Client: An arginine on a strand of this bacterial YcfA-like protein meets the starting minibinder with both its side chain and its backbone. What can substitutions do around such a site?
The target: MWYYNFVTKRQKRLEKVRNNPKNVRFEELDQLLLEFGFKRRQPRSGSSHFIYIRGQLRLTIPMNRPHLREVYVKSVVKLLDEIENE
The 78-residue starting binder: MNEELEKLEYYLNRYKELVEEEPSEESEDEIDDVFAEFQDVANDIIEEYGFEPVNENKADPEELEKAFNELKEKVESL

Folding the sequences together gives this model.
């Protein structure tokens, strides 16, 4: 398994999101969360919110196009930075 | 306390009640909905006032209550 390639790519994706949180597509944040080990749960019928769970961490991300709301992106970045600095 | 903070507190208290109940498929769905509402209201407050994020994404009810108290203090100190 090539841990260096995986970690380097994940770090670059997080940095890209951190530096430009207003222009993040759902697919970009979704991939990043999955790479950090979150499990995505399908929303209930009629909900636009996707739920991500990793241990005691729980995120809800409302679908929005073309880009996610910045406040949600910044909340995720804060959490992921904390995970990396542990 | 303003209307947004009252709504946030309502969802916090509902979340705390639900996580104490025995798990069922319906209670897990309701927990997801209530947590999403809590995060939505919290993020609406953060966006409206230009605050930095507060760890509103912790499943532990005690940590979620800390997030509520942080937002409440920030709003009330304006």
């Amino acid at each position: 398994m090539w841990y260096y390639n995986f970690v380097t790519k994940r770090q670059k994706r997080l940095e890209k999101v951190r530096n430009n949180p207003k222009n993040v597509r759902f697919e970009e944040l979704d991939q990043l969360l999955l790479e950090f080990g979150f499990k995505r749960r399908q929303p209930r019928s009629g909900s636009s919110h996707f739920i991500y769970i990793r241990g005691q961490l729980r995120l809800t991300i409302p679908m929005n196009r073309p880009h996610l709301r910045e406040v949600y992106v910044k909340s995720v970045v804060k959490l992921l930075d904390e995970i990396e600095n542990e | 306390m303003n209307e947004e903070l009252e709504k946030l507190e309502y969802y916090l208290n509902r979340y705390k009640e639900l996580v104490e109940e025995e798990p069922s498929e319906e209670s897990e769905d309701e927990i997801d909905d209530v947590f999403a509402e809590f995060q939505d209201v919290a993020n609406d407050i953060i966006e409206e006032y230009g605050f930095e994020p507060v760890n509103e994404n912790k499943a532990d009810p005690e940590e979620l209550e800390k997030a509520f108290n942080e937002l409440k203090e920030k709003v009330e100190s304006l």

Consultant: The binder lays its second helix and the following loop across that arginine, the target's Arg58, and its surroundings. The structures and every rise or fall in binding are computed, with no measurement to confirm them. Each round is compared with the baseline, the best design so far.

Client: The first round changes binder Asp44 to Leu, Glu47 to Gln and Asp60 to Glu. The first two form salt bridges with target Arg69, Glu47 also touches target Val71, and Asp60 grazes target Gln56.

Consultant: Computed binding goes down, so the starting design stays. Leu44 finds no steady partner, and Gln47 offers Arg69 only a hydrogen bond. Losing the negative charge there probably outweighs Glu60 settling against Gln56.

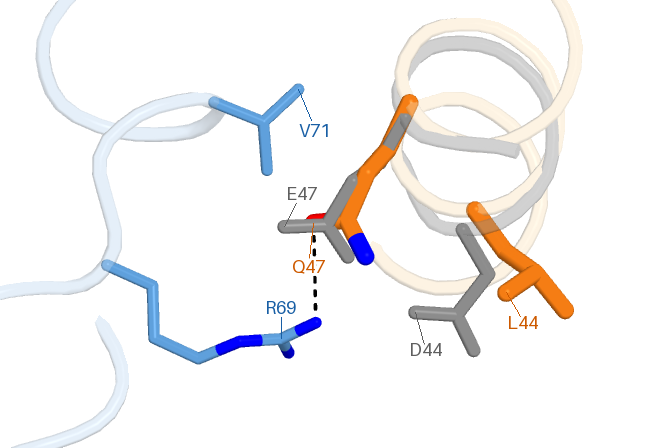
Glu47 to Gln and Asp44 to Leu near target Arg69 and Val71, with old side chains gray, new ones orange and target residues blue. In every panel, a dashed line is a polar contact in that particular model; a bond that most other predictions lack is treated as absent in the text.

Client: What about Glu28 to Asp, Asp29 to Glu and Asn55 to Tyr? Glu28 brushes target Arg41, Asp29 rests on target Arg44, and Asn55 skims target Lys78 and Glu82.

Consultant: Computed binding holds steady, and the baseline stands. Both new acids lack lasting contacts and Tyr55 only grazes Lys78, suggesting these positions contribute little here.

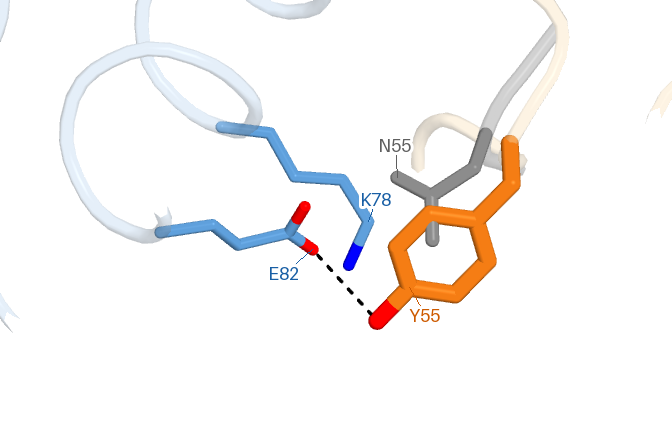
Asn55 to Tyr beside target Lys78 and Glu82.

Client: Take Pro53 to Gln and Ala59 to Leu. Pro53 lies against target Lys74, Ser75 and Lys78, while Ala59 pairs backbones with target Gln56.

Consultant: There is no real change in computed binding, so neither is kept. Gln53 covers the same residues, and Leu59 adds contact with target Arg58 while preserving the backbone bond, which needs no particular side chain.

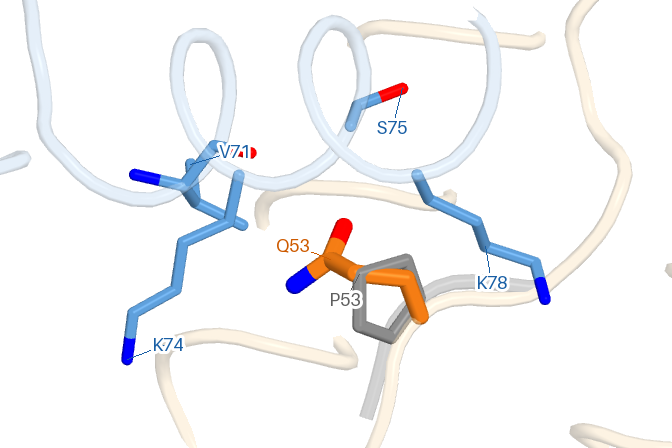
Pro53 to Gln with target Val71, Lys74, Ser75 and Lys78.

Client: And Asp33 to Ser, Gln39 to Arg and Ile46 to Met? Asp33 bridges to target Arg44, Gln39 touches target Leu59 and hydrogen-bonds to target Thr60, and Ile46 contacts target Val71.

Consultant: Computed binding goes down sharply. The binder shifts, Met46 leaves Val71, and binder Asp32 loses target Arg41. Arg39 still bonds to Thr60, but its long, positive side chain may fit this basic surface poorly.

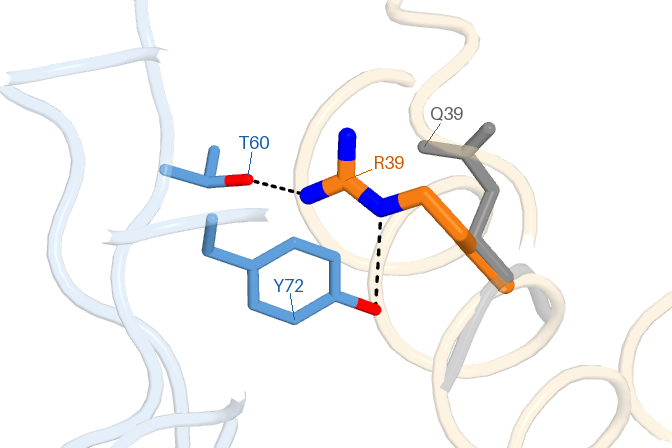
Gln39 to Arg near target Thr60 and Tyr72, with the old binder laid onto the new pose.

Client: Suppose we take Gln39 to Pro, at that Thr60 contact, and Asn43 to Ala, where asparagine lies on target Val71 and Tyr72.

Consultant: Down goes computed binding. Pro39 loses the Thr60 bonds, Ala43 retains only Val71, and binder Asp40 lets go of target His49. Proline lacks the backbone hydrogen a helix needs, so distortion may contribute.

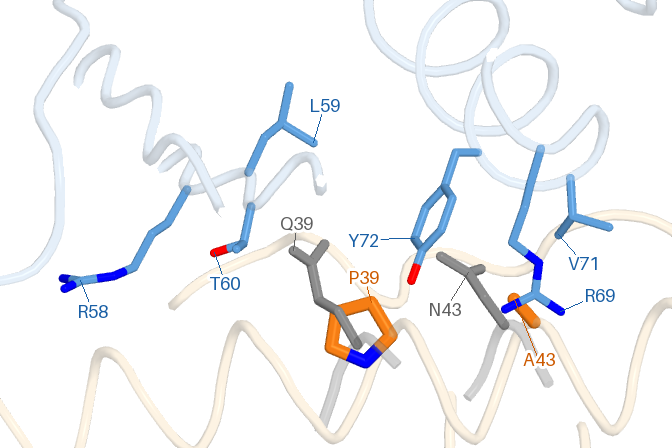
Gln39 to Pro and Asn43 to Ala near target Thr60, Val71 and Tyr72.

Client: How do Asp33 to Glu and Asp44 to Glu fare? The aspartates pair with target Arg44 and Arg69, respectively.

Consultant: They leave computed binding level and are not adopted. Glu44 keeps its salt bridge, so either acid seems to serve. Glu33 loses its own, which appears dispensable.

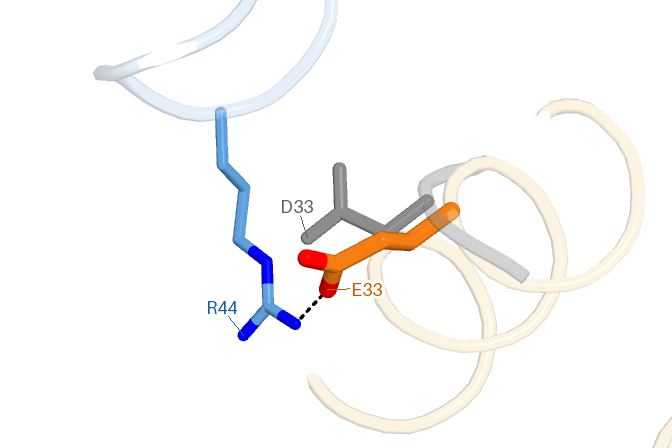
Asp33 to Glu beside target Arg44.

Client: Next come Gln39 to Glu, Pro53 to Gln and Asn57 to Phe. Gln39 holds target Thr60 and Pro53 the target helix. Asn57 pairs backbones with target Arg58, touches target Leu59 and Leu79, and bonds to target Ser75.

Consultant: Computed binding goes down. Glu39 keeps the Thr60 bonds, but Gln53 loses contact and Phe57 merely brushes Arg58. The loosened loop is the likelier cause.

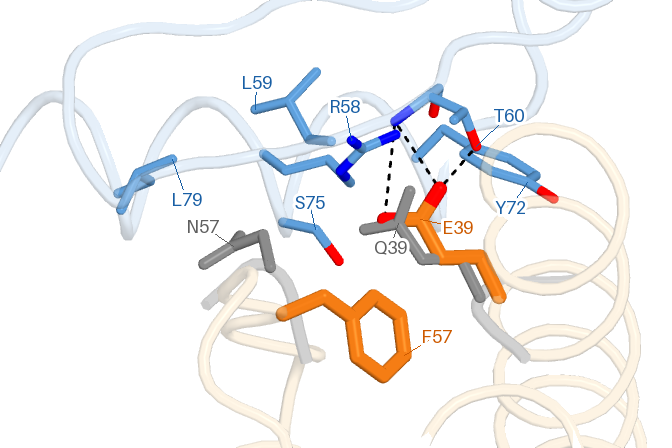
Gln39 to Glu and Asn57 to Phe near target Arg58, Thr60, Ser75 and Leu79.

Client: What of Ile31 to Tyr, Gln39 to Tyr and Asn43 to Trp? Ile31 grazes target Arg58, Gln39 meets target Leu59 and Thr60, and Asn43 covers target Val71 and Tyr72.

Consultant: Computed binding goes far down, and no reliable placement emerges. These large rings may crowd the helix off the target, though no contacts are available to show it.

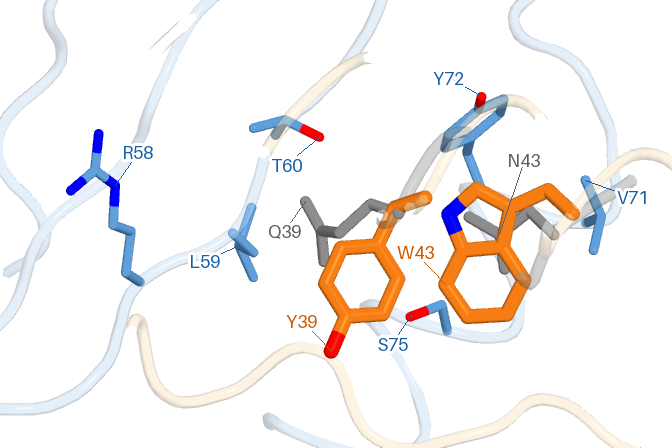
Asn43 to Trp and Gln39 to Tyr near target Thr60, Val71 and Tyr72.

Client: Consider Phe35 to Leu, Glu56 to Arg and Asp60 to Gly. Phe35 leans on target Arg58, Glu56 bonds to target Ser75, and Asp60 skims target Gln56.

Consultant: Together they send computed binding down. Leu35 still touches Arg58 and binder Arg56 gains a salt bridge to target Glu82, but Gly60 has no partner, and the loop loses packing against target Ser75 and Leu79. A smaller side chain at 35 or a more flexible loop could be responsible.

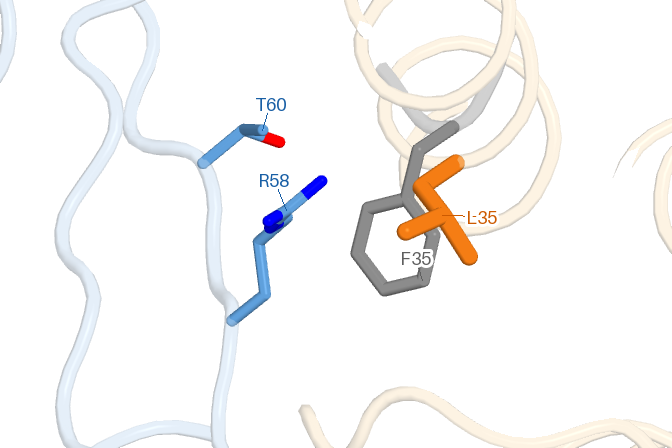
Phe35 to Leu beside target Arg58 and Thr60.

Client: Now Asp29 to Lys, Asp33 to Ser and Asp40 to Pro? The first two meet target Arg44, and Asp40 hydrogen-bonds to target His49 and Tyr72.

Consultant: Computed binding goes down steeply, with no trustworthy arrangement. Plausibly, proline disrupts the helix and removes those bonds, while lysine repels Arg44.

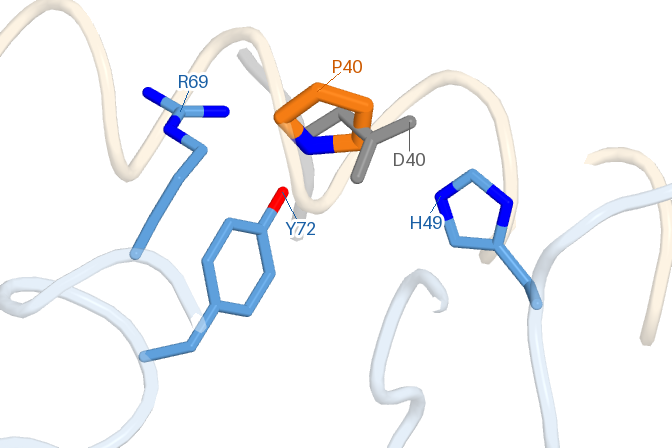
Asp40 to Pro near target His49, Arg69 and Tyr72, with the variant laid onto the earlier design's pose.

Client: Then Gln39 to Leu, Glu47 to Gln and Asn55 to Asp? Gln39 bonds to target Thr60, Glu47 pairs with target Arg69, and Asn55 brushes target Lys78 and Glu82.

Consultant: The docking becomes uncertain and computed binding goes well down. Leucine's side chain cannot hydrogen-bond and glutamine cannot form a salt bridge, but their shares of the loss cannot be separated.

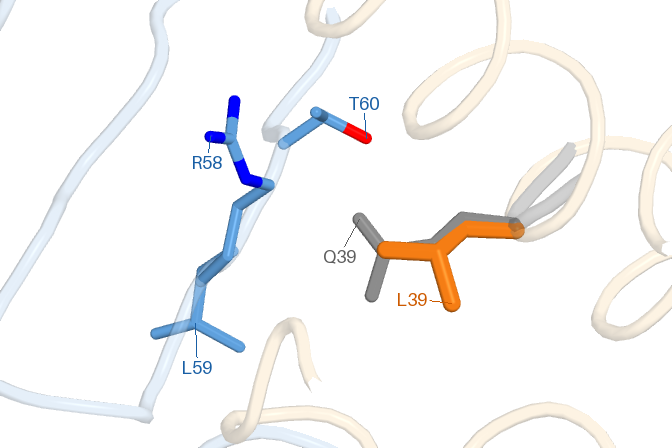
Gln39 to Leu near target Arg58, Leu59 and Thr60, with the variant laid onto the earlier design's pose.

Client: What follows from Ile46 to Val, Glu47 to Arg and Asn57 to Arg? The first two touch target Val71, Glu47 bridges to target Arg69, and Asn57 sits against target Arg58, Leu59 and Leu79.

Consultant: Computed binding goes down heavily, without a credible pose. Adding positive charge near the target's arginines probably brings repulsion.

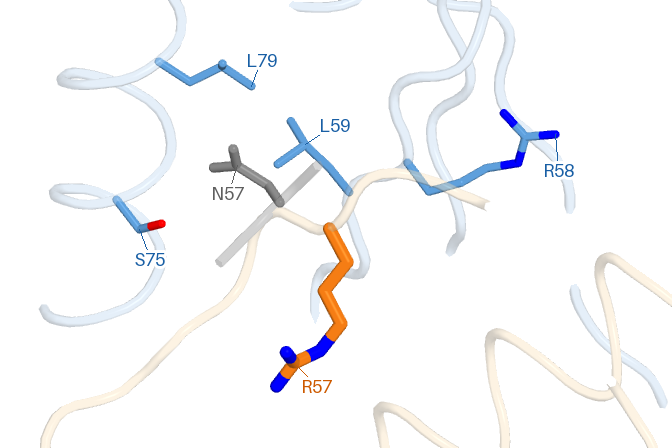
Asn57 to Arg among target Arg58, Leu59, Ser75 and Leu79.

Client: How about Phe35 to Tyr, Gln39 to Ser and Asn57 to Tyr? Their partners include target Arg58, Thr60 and the Leu59–Leu79 patch, respectively.

Consultant: Computed binding barely moves, so the starting design remains the baseline. Ser39 gives up the Thr60 bonds, while Tyr35 bonds to the Arg58 backbone. Tyr57 keeps the backbone pairing and leucine contacts, trading target Ser75 for target Glu82. Gains and losses may cancel.

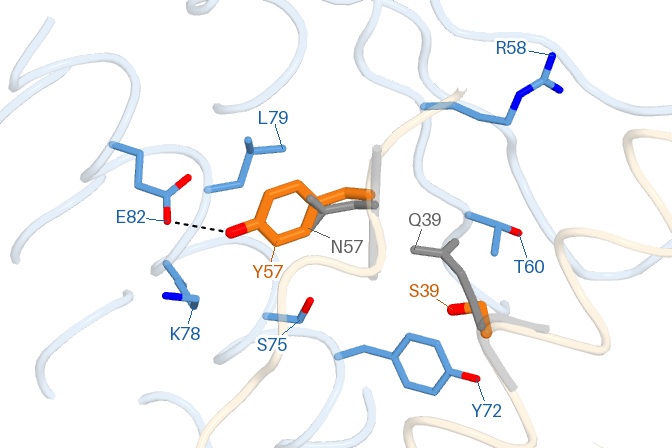
Asn57 to Tyr and Gln39 to Ser near target Arg58, Thr60, Leu79 and Glu82.

Client: Take Ala36 to Gln, Glu47 to Gly and Glu56 to Arg. Ala36 nestles against target His49 and Thr60, Glu47 holds target Arg69 and Val71, and Glu56 bonds to target Ser75.

Consultant: Computed binding goes down a long way. Gln36 bonds to target Thr60 and Tyr72, but the binder shifts, Gly47 loses its partners, and binder Arg56 ends up near the like-charged target Arg58. Extra bulk at 36 may displace the helix.

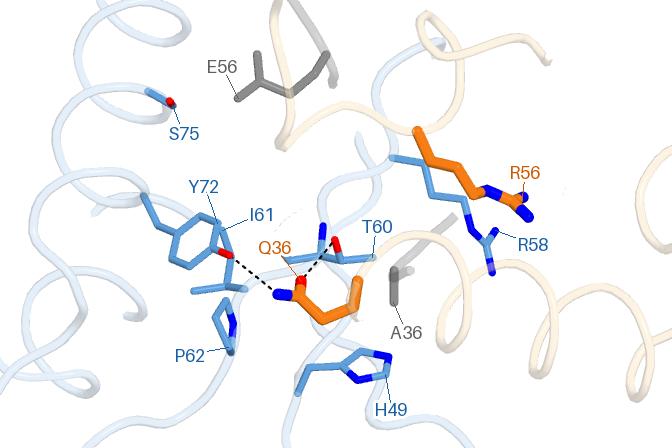
Ala36 to Gln and Glu56 to Arg near target His49, Arg58, Thr60 and Tyr72.

Client: And Asp32 to His, Phe35 to His and Glu47 to Met? Asp32 bridges target Arg41 and Arg58 and touches target Ile51, Phe35 rests on Arg58, and Glu47 pairs with target Arg69.

Consultant: No dependable complex forms, and computed binding goes down markedly. Removing acids that face arginines at both ends of the site is a likely reason.

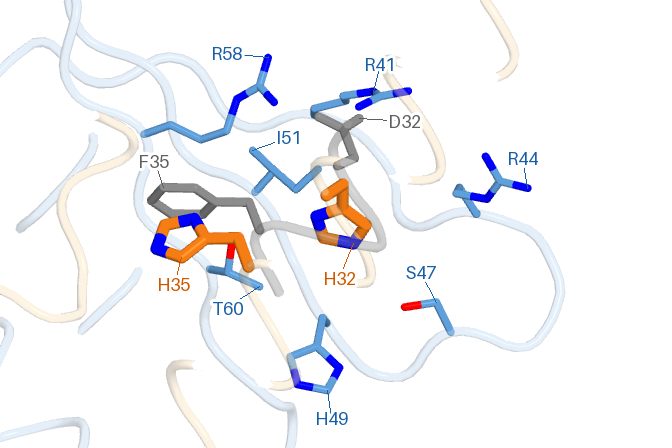
Asp32 to His and Phe35 to His near target Arg41, Ile51 and Arg58.

Client: What about Asn55 to Phe, Lys58 to Ser and Ala59 to Ser? Asn55 grazes target Lys78 and Glu82, Lys58 touches target Leu57, and Ala59 pairs with the target Gln56 backbone.

Consultant: Computed binding goes up, and all three enter the baseline. Binder Ser58 adds backbone pairing with target Arg58, while Ser59 keeps its Gln56 bond and touches Arg58. Phe55 has no steady partner. The loop may fit the strand better, and binder Phe35 now also reaches target Leu59 and Thr60.

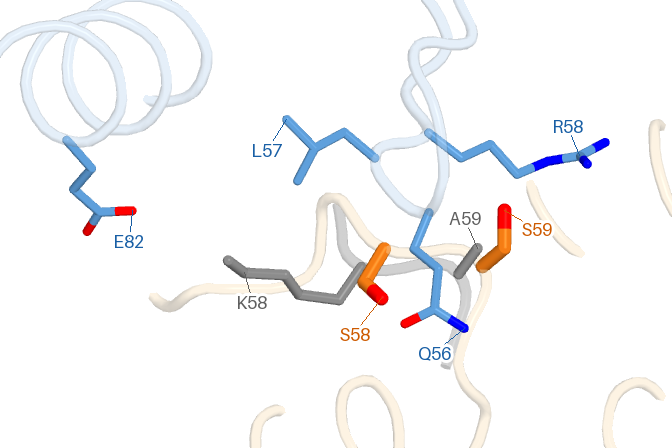
Lys58 to Ser and Ala59 to Ser along target Gln56, Leu57 and Arg58.

Client: On that baseline, what do Phe35 to Tyr and Gln39 to Ser do? Phe35 covers target Arg58, Leu59 and Thr60, and Gln39 bonds to Thr60.

Consultant: Up goes computed binding, and both are carried forward. The Tyr35 hydroxyl presumably supplies the new bond to the Arg58 backbone, while Ser39 only skims target Thr60 and Tyr72, perhaps leaving room for it. The earlier neutral round with this pair had a different loop.

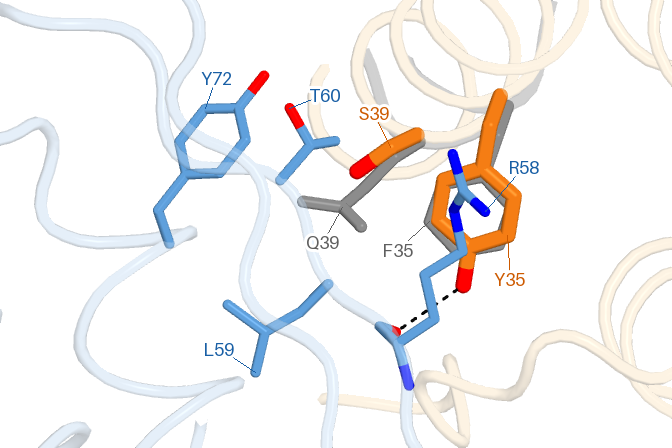
Phe35 to Tyr and Gln39 to Ser near target Arg58, Leu59, Thr60 and Tyr72.

Client: Consider Asp32 to Glu and Asn57 to Thr. Asp32 bridges target Arg41 and Arg58, while Asn57 meets target Arg58, Leu59, Leu79 and Ser75.

Consultant: Computed binding goes down substantially, so neither stays. Glu32 keeps Arg41 but loses Arg58, and Thr57 loses the Ser75 bond. Since Tyr57 also lacks that bond in a neutral round, the missing salt bridge is more suspect, though neither substitution is isolated.

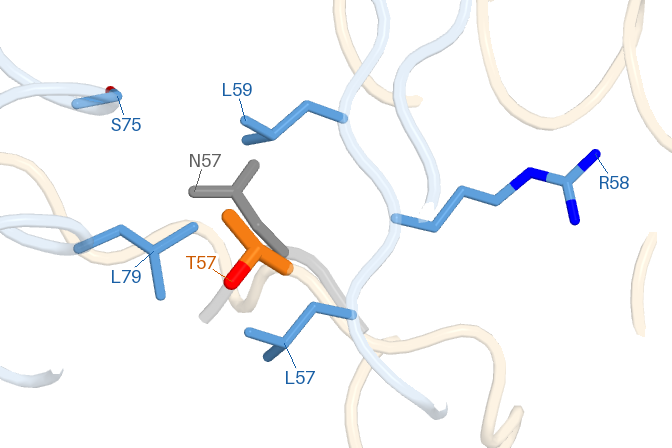
Asn57 to Thr among target Arg58, Leu59, Ser75 and Leu79.

Client: And Asn43 to His, Glu56 to Arg and Asp60 to Lys? Asn43 lies on target Val71 and Tyr72, Glu56 now pairs with target Lys78 but sits near target Glu82, and Asp60 brushes target Gln56.

Consultant: Computed binding goes up, and all three are kept. His43 retains the packing and bonds to target Ser75, which binder Asn57 releases. Lys60 rests on Gln56, and Arg56 has no steady partner. The new histidine bond may help, as may relief of repulsion with Glu82.

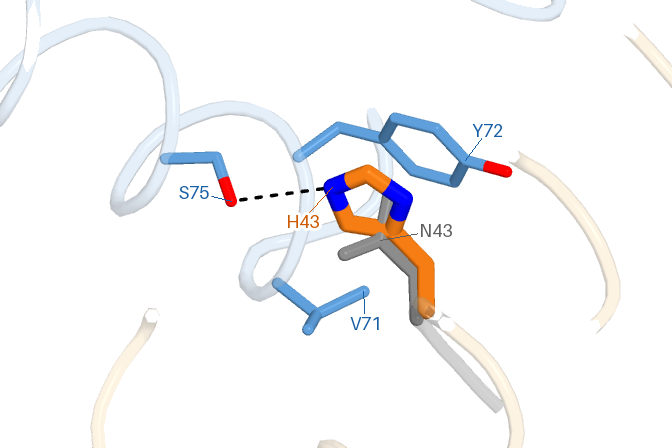
Asn43 to His beside target Val71, Tyr72 and Ser75.

Client: Which design comes out best overall?

Consultant: That last one, with computed binding far above the start and a confidently predicted interface.
Its sequence: MNEELEKLEYYLNRYKELVEEEPSEESEDEIDDVYAEFSDVAHDIIEEYGFEPVFRNSSKPEELEKAFNELKEKVESL

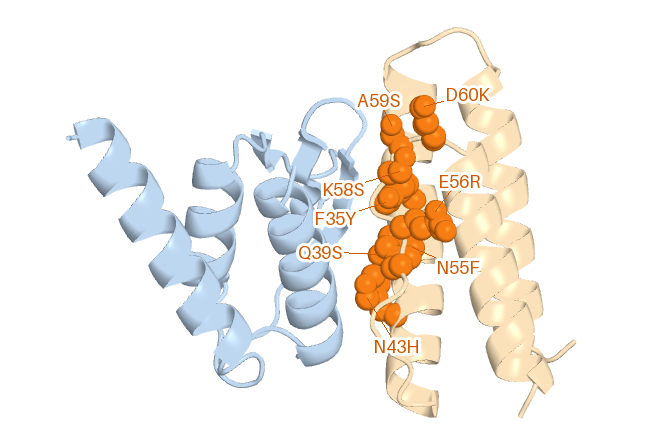
The whole final complex, with the target pale blue, the binder pale orange and side chains that differ from the start as orange spheres.

Client: So what does this target want?

Consultant: The predictions favor acids facing its arginines: binder Asp32 between target Arg41 and Arg58, and acids at binder 44 and 47 for target Arg69. Along the binder helix, they favor Tyr35 against target Arg58 paired with a small Ser39, a compact Ala36 and hydrogen-bonding Asp40 at target His49, and His43 and Ile46 over target Val71. In the binder loop, they favor backbone pairing with the target strand, Asn57 against the target's leucines, and serines at 58 and 59.

They disfavor removing those key acids, putting proline in the helix, and placing bulky residues at 36 or 39 or arginine at 47 or 57. Because these substitutions come in groups, each individual preference remains an inference.